# A minibinder against a streptococcal TetR-type protein

The starting design is a 63-residue minibinder that rests its second and third helices on a mostly helical surface of an HTH tetR-type domain-containing protein from Streptococcus. Every structure and every effect on binding described here is computed, not measured.

Target sequence: MGTDNRKERTRQAILEAMVTCLDTQGFNEITATHLAQTAGISRSSFYTHYKDKYELIDSYQQGLFHTLEAIFDRYDGNRHSSFLEIFELLYREKLLSSLLTHNGTQEIQNFLINKVRLLIANDLAERLGKEDLSPLEKEYRSIYFSHAFFGIMQVWIKNGKQESPQYMTDFLIKMLP

Starting design: MKEEALRFFIYLASQAKNEKEAQEVREAFDFYVETSPPDDSFTSDDYIAFNKAYYERLRELER

Folding the sequences together gives this model.
């Protein structure tokens, strides 16, 4: 057994409490007291795990930043695999999904949008080669697709992730030139 | 160049006088990233460093 299975179960309960709280309010309105109550623990128990809600969200997002970056970094031209891994991550990670909604945090949303923008820019440059587009037009195209794809991810999450990660991946790939 | 920009954003976050100013620094950081060229964009560690400063400042402003 790792360090403390009870401590890990409490940590998971706190993360699930954040998901629940984000269903009805934005991060700024959430308090440690409400998180503890929602998790079914004392405030004192919450504070043995996290100094406050900022440490909670910052520590969770640090892991996500590394995971997302690794997905983008290990793909060399295989956009299908990249998007599939992203949709699979969104499918299984409830708190990440919650953070991508309007009640979520800007930092993880903007990080994902930016990484998608860079992947699309690299993919199109590699596949399309010489194009009759100015550098500015290429920049706007990458921005266009990154925000469009992010919007689709948000709708998919809001509607309960009814379509599979594979379906969503195939759809987004079909939309690229 | 991105290293200087990161230090600048961290400094600005540390100096925010209230939550609104901290949010404005966050928005400026996000805009900078959105307009960064593909070969000079922030890494996950750069985001983590800025976010740490941002959240520490929000914590300080709550007293």
């Amino acid at each position: 057994m790792g360090t403390d299975n009870r401590k890990e179960r409490t940590r998971q309960a706190i993360l699930e409490a954040m998901v629940t709280c984000l269903d009805t309010q934005g991060f700024n309105e959430i308090t440690a007291t409400h998180l503890a109550q929602t998790a079914g623990i004392s405030r004192s128990s919450f504070y043995t795990h996290y100094k406050d809600k900022y440490e909670l969200i910052d520590s969770y997002q640090q892991g996500l930043f590394h995971t997302l970056e690794a997905i983008f970094d290990r793909y060399d031209g295989n956009r299908h695999s990249s998007f599939l891994e992203i949709f699979e991550l969104l499918y299984r990670e409830k708190l990440l999904s919650s953070l991508l909604t309007h009640n979520g945090t800007q930092e993880i949303q903007n990080f994902l949008i930016n990484k998608v923008r860079l992947l699309i820019a690299n993919d199109l440059a590699e596949r399309l080669g010489k194009e009759d587009l100015s550098p500015l037009e290429k920049e706007y195209r990458s921005i266009y697709f990154s925000h469009a794809f992010f919007g689709i991810m948000q709708v998919w999450i809001k509607n309960g992730k009814q379509e599979s990660p594979q379906y969503m991946t195939d759809f987004l790939i079909k939309m690229l030139p | 160049m991105k290293e200087e920009a990161l230090r600048f954003f961290i400094y600005l976050a540390s100096q925010a006088k209230n939550e609104k100013e901290a949010q404005e620094v966050r928005e400026a950081f996000d805009f900078y990233v959105e307009t960064s060229p593909p070969d000079d964009s922030f890494t996950s560690d750069d985001y983590i460093a800025f976010n740490k400063a941002y959240y520490e400042r929000l914590r300080e402003l709550e007293r």

Helix 3 of the binder runs from Ser44, Tyr47 and Ile48, gathered around target Phe65, to Tyr55, Leu58, Arg59 and Glu62, around target Tyr54. Helix 2 lies against target Gln106, Glu107, Asn110 and Asn114, and the loop after it reaches target Arg117 and Leu118. Each mutant is made from, and compared with, the baseline, the best design so far. Residues belong to the binder unless marked as the target's.

1. D30S+I48V is predicted to stabilize the complex and becomes the baseline. Ser30 in helix 2 keeps the hydrogen bond to target Asn110. Val48 still meets target Gln62 and Phe65 but no longer His66, while Glu34 gains a backbone hydrogen bond to target Arg117. Neither mutation can be credited alone.

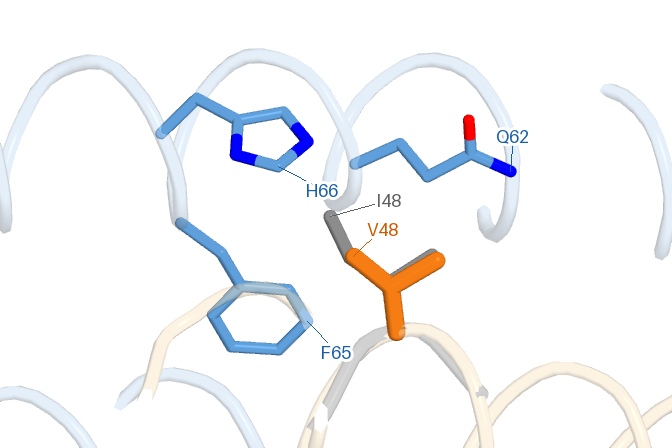
I48V beside target Gln62, Phe65 and His66, with the old side chain gray, the new one orange and target residues blue. Only one of the repeated predictions is pictured each time, with dashes for its possible hydrogen bonds; the discussion ignores those that don't recur across predictions.

2. E34D+S36A+L58R is predicted to be damaging. Asp34 loses the hydrogen bonds Glu34 makes to target Arg117 and His147, and Arg26 slips off target Gln106. Position 36 only grazes the target either way. A new hydrogen bond from Arg58 to target Asn28 apparently does not compensate.

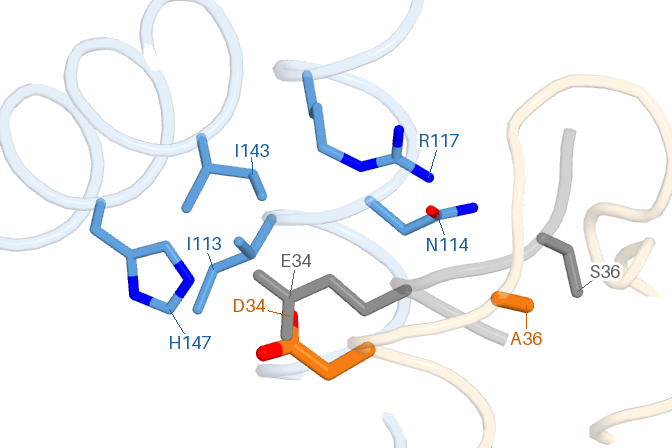
E34D+S36A near target Asn114, Arg117 and His147.

3. S44N+Y55M is predicted to destabilize the complex severely. The mutant cannot be placed reliably on the target. In the baseline, Ser44 hydrogen-bonds to target His66 and Glu69, and Tyr55 to target Gln61 and Glu107. Asparagine may crowd the first site, and methionine brings neither ring nor hydroxyl to the second.

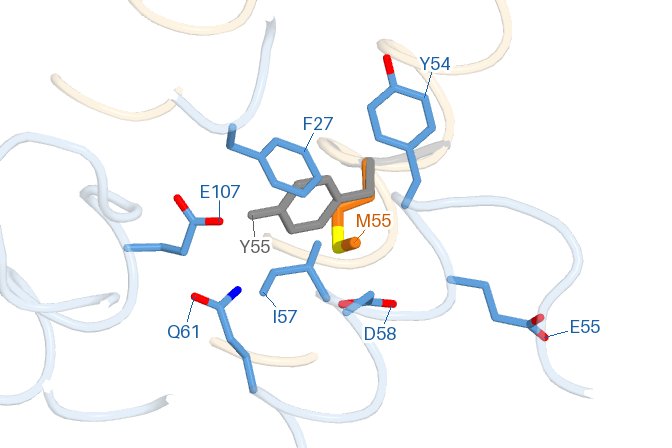
Y55M, overlaid on the baseline pose, among target Tyr54, Ile57, Asp58 and Glu107.

4. For S44M+E62D, the prediction is a less stable complex. Asp62 holds target Tyr54 as glutamate does. Met44 loses serine's hydrogen bonds and its contact with target Phe111, suggesting that a long side chain fits poorly here. Glu34 also loses its backbone bond to target Arg117.

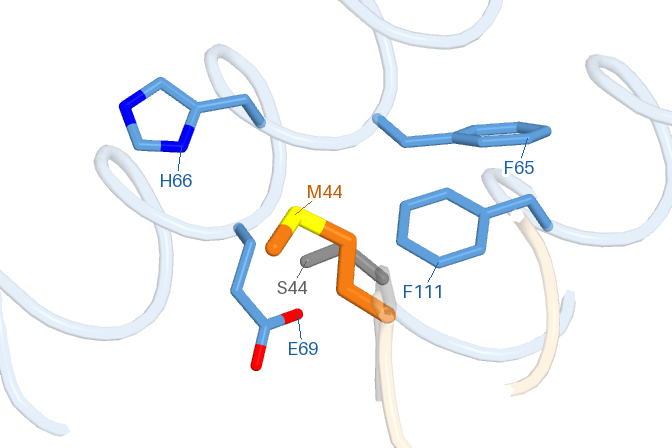
S44M beside target Phe65, His66, Glu69 and Phe111.

5. V33E+Y47F+L58E is predicted to be highly damaging. No dependable binding arrangement emerges. Val33 and Leu58 normally lie against target Asn114 and Tyr54, respectively, and placing charges at those contacts may be costly, though the mutations cannot be judged separately here.

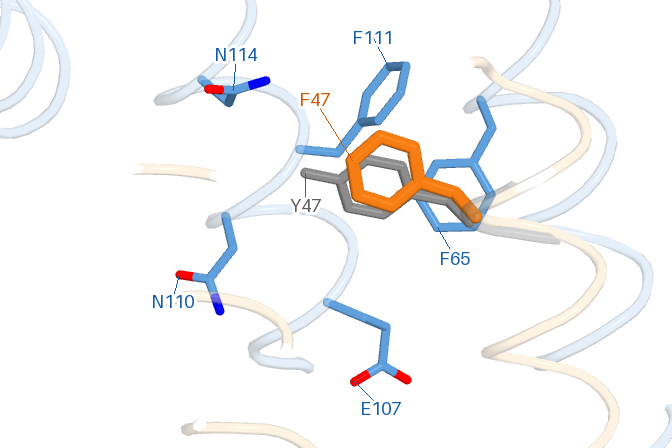
Y47F, overlaid on the baseline pose, near target Phe65 and Phe111.

6. Y55Q+R59L is predicted to destabilize the complex greatly. The binder's placement becomes uncertain. The mutations remove the ring lying against target Tyr54 and Ile57 and the charge that pairs with target Asp52, so this end of helix 3 plausibly loses its anchorage.

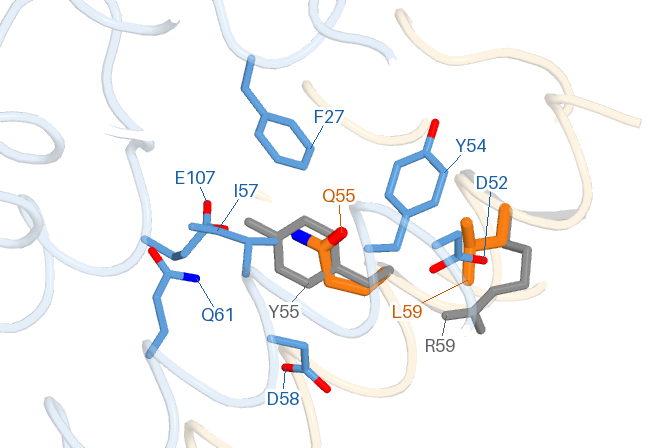
Y55Q+R59L, overlaid on the baseline pose, with target Asp52, Tyr54, Ile57 and Glu107.

7. E27T+S36D+K52E carries a predicted loss of stability. Thr27 gains a hydrogen bond to target Gln106, and Asp36 a backbone bond to target Arg117. However, Glu52 brings negative charge close to target Asp58, and Tyr55 parts from target Glu107. These costs probably outweigh the gains.

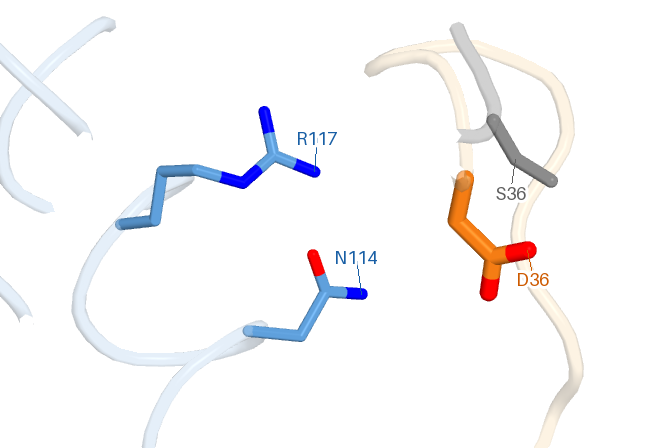
S36D beside target Asn114 and Arg117.

8. Y55H+R59W is predicted to be very damaging. His55 hydrogen-bonds to target Asp58 but lacks tyrosine's contacts with target Ile57 and Glu107, perhaps because it is shorter. Trp59 replaces the salt bridge to target Asp52 with a hydrogen bond. Elsewhere, Glu56 pairs with target Lys51, while Arg26 loses its bridge to target Glu107.

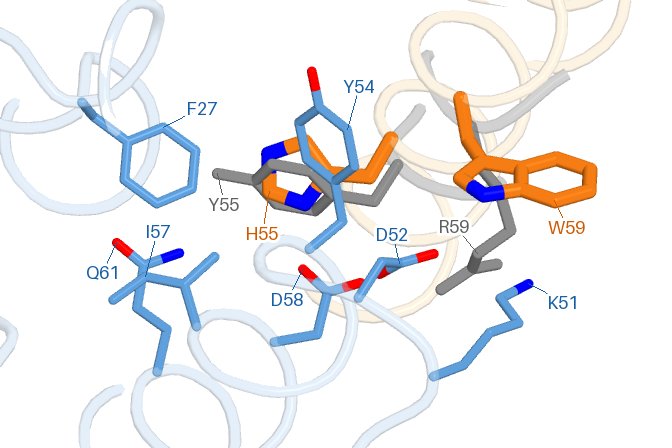
Y55H+R59W among target Lys51, Asp52, Tyr54 and Asp58.

9. With E27F+Y55R, the complex is predicted to be far less stable. Position 27 makes no lasting contact before or after. Arg55 forms salt bridges with target Asp58 and Glu107 but leaves target Tyr54 and Ile57, which suggests that charge pairing cannot replace tyrosine's fit.

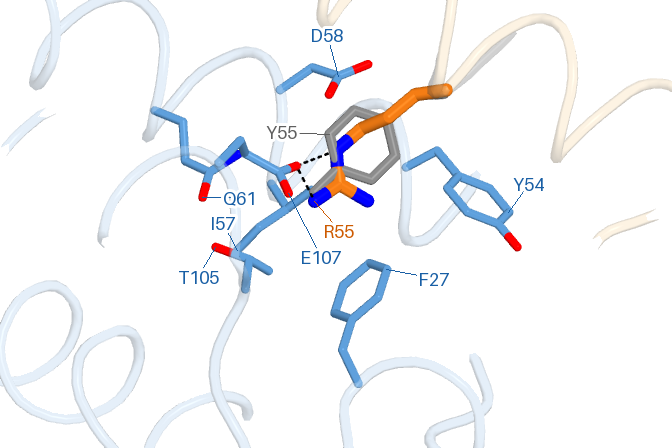
Y55R among target Tyr54, Ile57, Asp58 and Glu107.

10. Y47T+N51G is predicted to destabilize the complex sharply. The model finds no trustworthy position for the binder. In the baseline, Tyr47 covers target Phe65 and Phe111, and Asn51 touches target Phe65 and Glu107. Smaller residues probably leave this aromatic patch uncovered, and glycine may also loosen the helix.

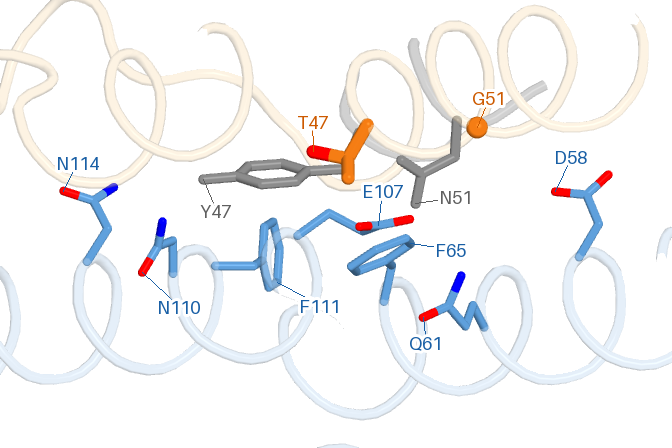
Y47T+N51G near target Phe65, Glu107 and Phe111.

11. Y47F+K52H is predicted to be advantageous, and both mutations are carried forward. Phe47 keeps the contacts with target Phe65 and Phe111, so this nonpolar patch appears not to need a hydroxyl. His52 hydrogen-bonds to target Asp58, which lysine only brushes. Either change could supply the benefit.

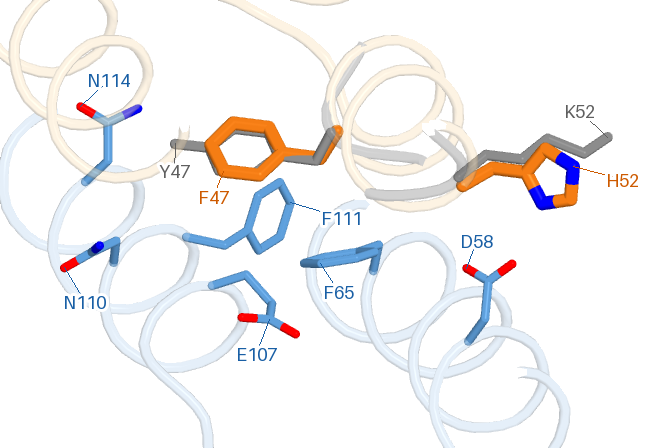
Y47F+K52H with target Asp58, Phe65 and Phe111.

12. F47Y+Y55F is predicted to be severely damaging. Tyr47, a reversion, still covers target Phe65 and Phe111. Phe55 keeps most of tyrosine's neighbors but loses target Glu107, hydrogen bond included, and helix 2 sheds contacts with target Asn110, Asn114 and His147. Since earlier baselines accommodate Tyr47, the missing hydroxyl at 55 is the likelier main cause.

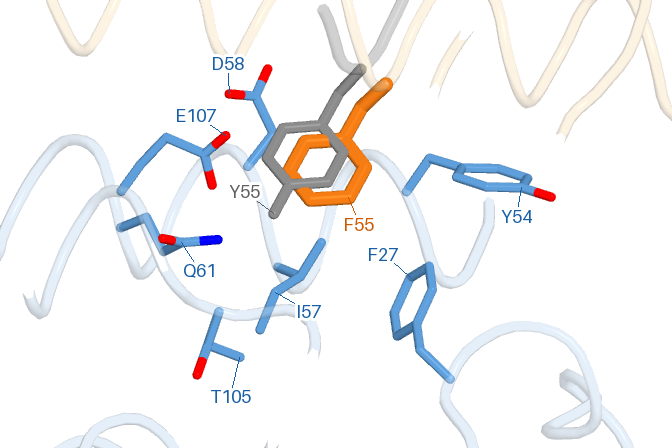
Y55F among target Phe27, Tyr54, Ile57 and Glu107.

13. E34A+P38M+R59V is predicted to destabilize the complex. Met38 in the loop extends its reach to target Ala121 and Asn122, but Ala34 cannot hydrogen-bond to target His147, and Tyr55 leaves target Phe27. Val59 retains target Tyr54 while giving up the salt bridge to target Asp52, a plausible source of the penalty.

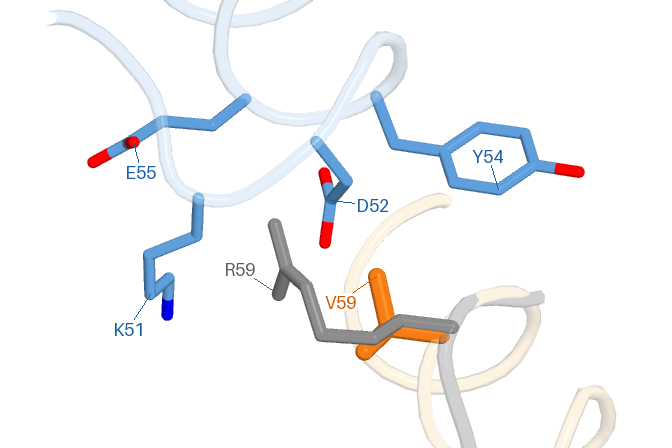
R59V beside target Lys51, Asp52 and Tyr54.

14. For R26Q+R59L, a large loss of stability is predicted. The mutant has no well-defined bound position. Arg26 in helix 2 pairs with target Glu107 in the baseline, and Arg59 with target Asp52. Removing both charges may weaken attraction to this acidic surface, although they need not matter equally.

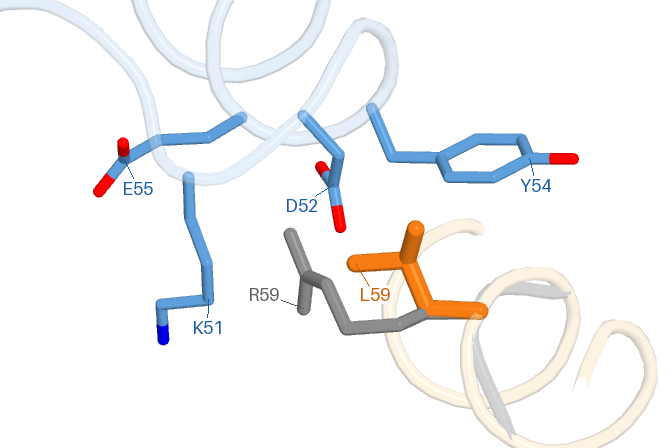
R59L, overlaid on the baseline pose, beside target Lys51, Asp52 and Tyr54.

15. R26K+V48I is predicted to be tolerated without gain, so the baseline stands. Lys26 preserves the salt bridge to target Glu107 but leaves target Gln106. Ile48 regains target His66, while Asn51 loses target Phe65. These conservative exchanges appear to matter little or to cancel.

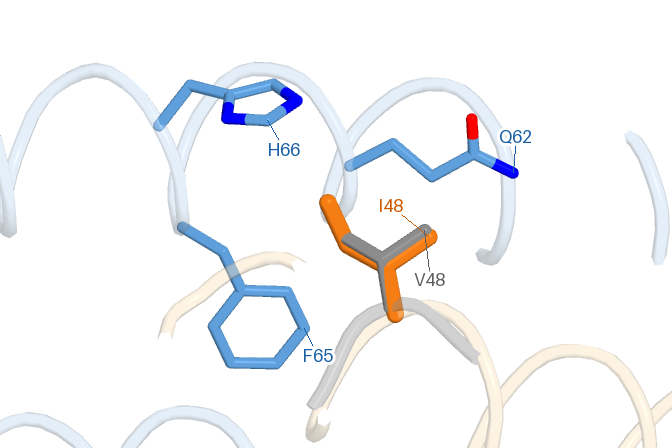
V48I beside target Gln62, Phe65 and His66.

16. R26M+S44A+E62D is predicted to stabilize the complex, and all three mutations enter the baseline. Met26 lies along target Gln106 and Glu107 without a salt bridge. Ala44 keeps serine's packing and backbone bond to target Glu69, suggesting that small size matters more than the hydroxyl. Asp45 picks up a hydrogen bond to target His66, and Asp62 still holds target Tyr54. The individual contributions are unresolved.

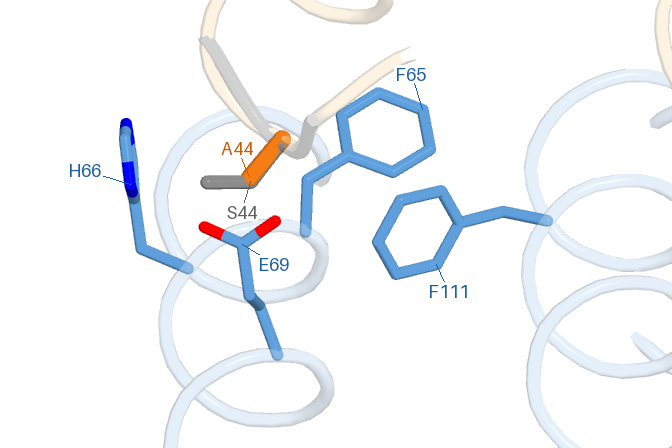
S44A among target Phe65, His66, Glu69 and Phe111.

17. E34T+L58N leaves predicted stability about unchanged and is not kept. Thr34 only skims target Arg117, losing the backbone bond, and Asn58 rests on target Tyr54 as leucine does. Neither original side chain seems essential.

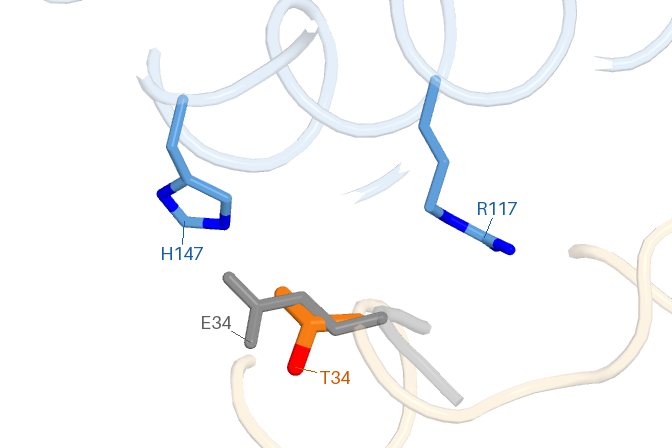
E34T near target Arg117 and His147.

18. E34Q+T43D+V48A is predicted to be neutral, and the baseline remains. Gln34 exchanges the backbone bond to target Arg117 for glancing contacts, Asp43 in the loop sits near the like-charged target Glu69, and Ala48 loses target Phe65. Ser41 gains a hydrogen bond to target Asn114, but the contacts do not clearly explain the lack of a penalty.

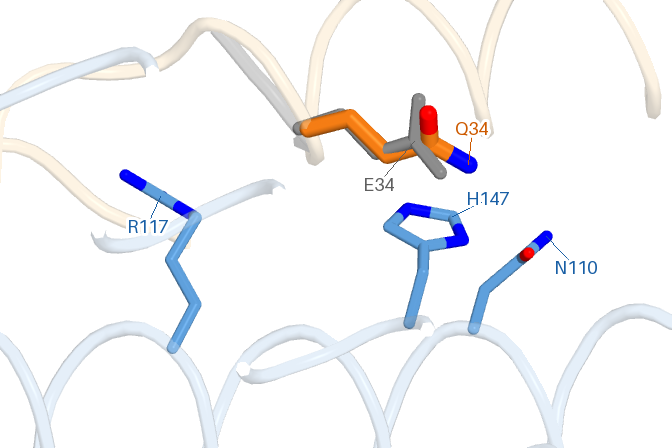
E34Q near target Asn110, Arg117 and His147.

19. S36E+N51R is predicted to be strongly damaging. Glu36 adds a hydrogen bond to target Asn114, and Arg51 keeps target Phe65 while adding, among other contacts, a salt bridge to target Asp58. Yet Tyr55 leaves target Phe27, and Arg59 no longer rests against target Asp52. The bulky arginine may shift helix 3, though the contacts hardly account for so large an effect.

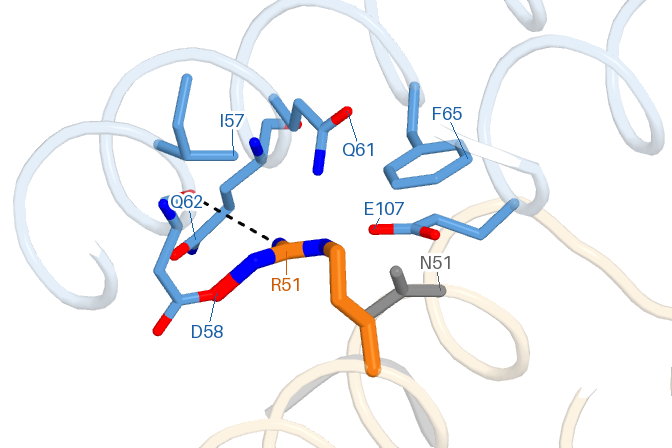
N51R among target Asp58, Gln61, Phe65 and Glu107.

The best design overall is mutant 16, which carries R26M+D30S+S44A+Y47F+I48V+K52H+E62D. Its interface is modelled with confidence, and its complex is predicted to be far more stable than the starting one.

Final design: MKEEALRFFIYLASQAKNEKEAQEVMEAFSFYVETSPPDDSFTADDFVAFNHAYYERLRELDR

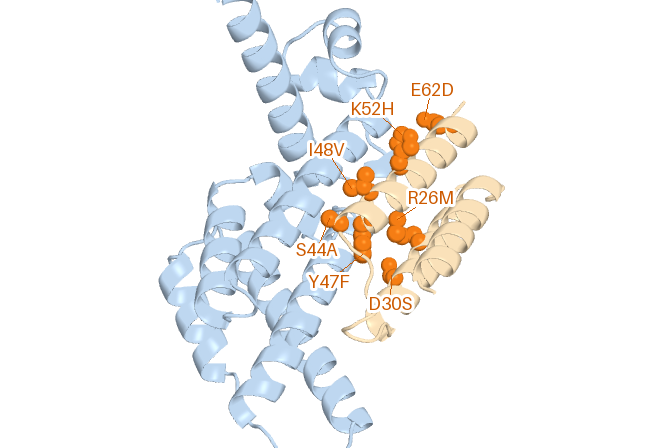
The final complex, with the target pale blue, the binder pale orange and side chains that differ from the start as orange spheres.

The predictions favor an interface carried by helix 3. Tyrosine is preferred at 55, with its ring against target Phe27, Tyr54 and Ile57 and its hydroxyl bonded to target Glu107. Every mutant replacing it fares far worse, although each carries another mutation too. Arginine at 59, paired with target Asp52, is supported by similarly combined evidence. Around target Phe65 and Phe111, the favored set is a small residue at 44, an aromatic ring at 47, a modest aliphatic residue at 48 and asparagine at 51. Histidine at 52 suits target Asp58, and either acidic residue at 62 can hydrogen-bond to target Tyr54. Positions 26, 30, 34 and 58 allow some variety.

The predictions argue against bulk at 44, glycine or arginine at 51, and negative charge beside target Asp58. They also disfavor new hydrogen bonds or salt bridges gained at the expense of the fit of Tyr55 and Arg59.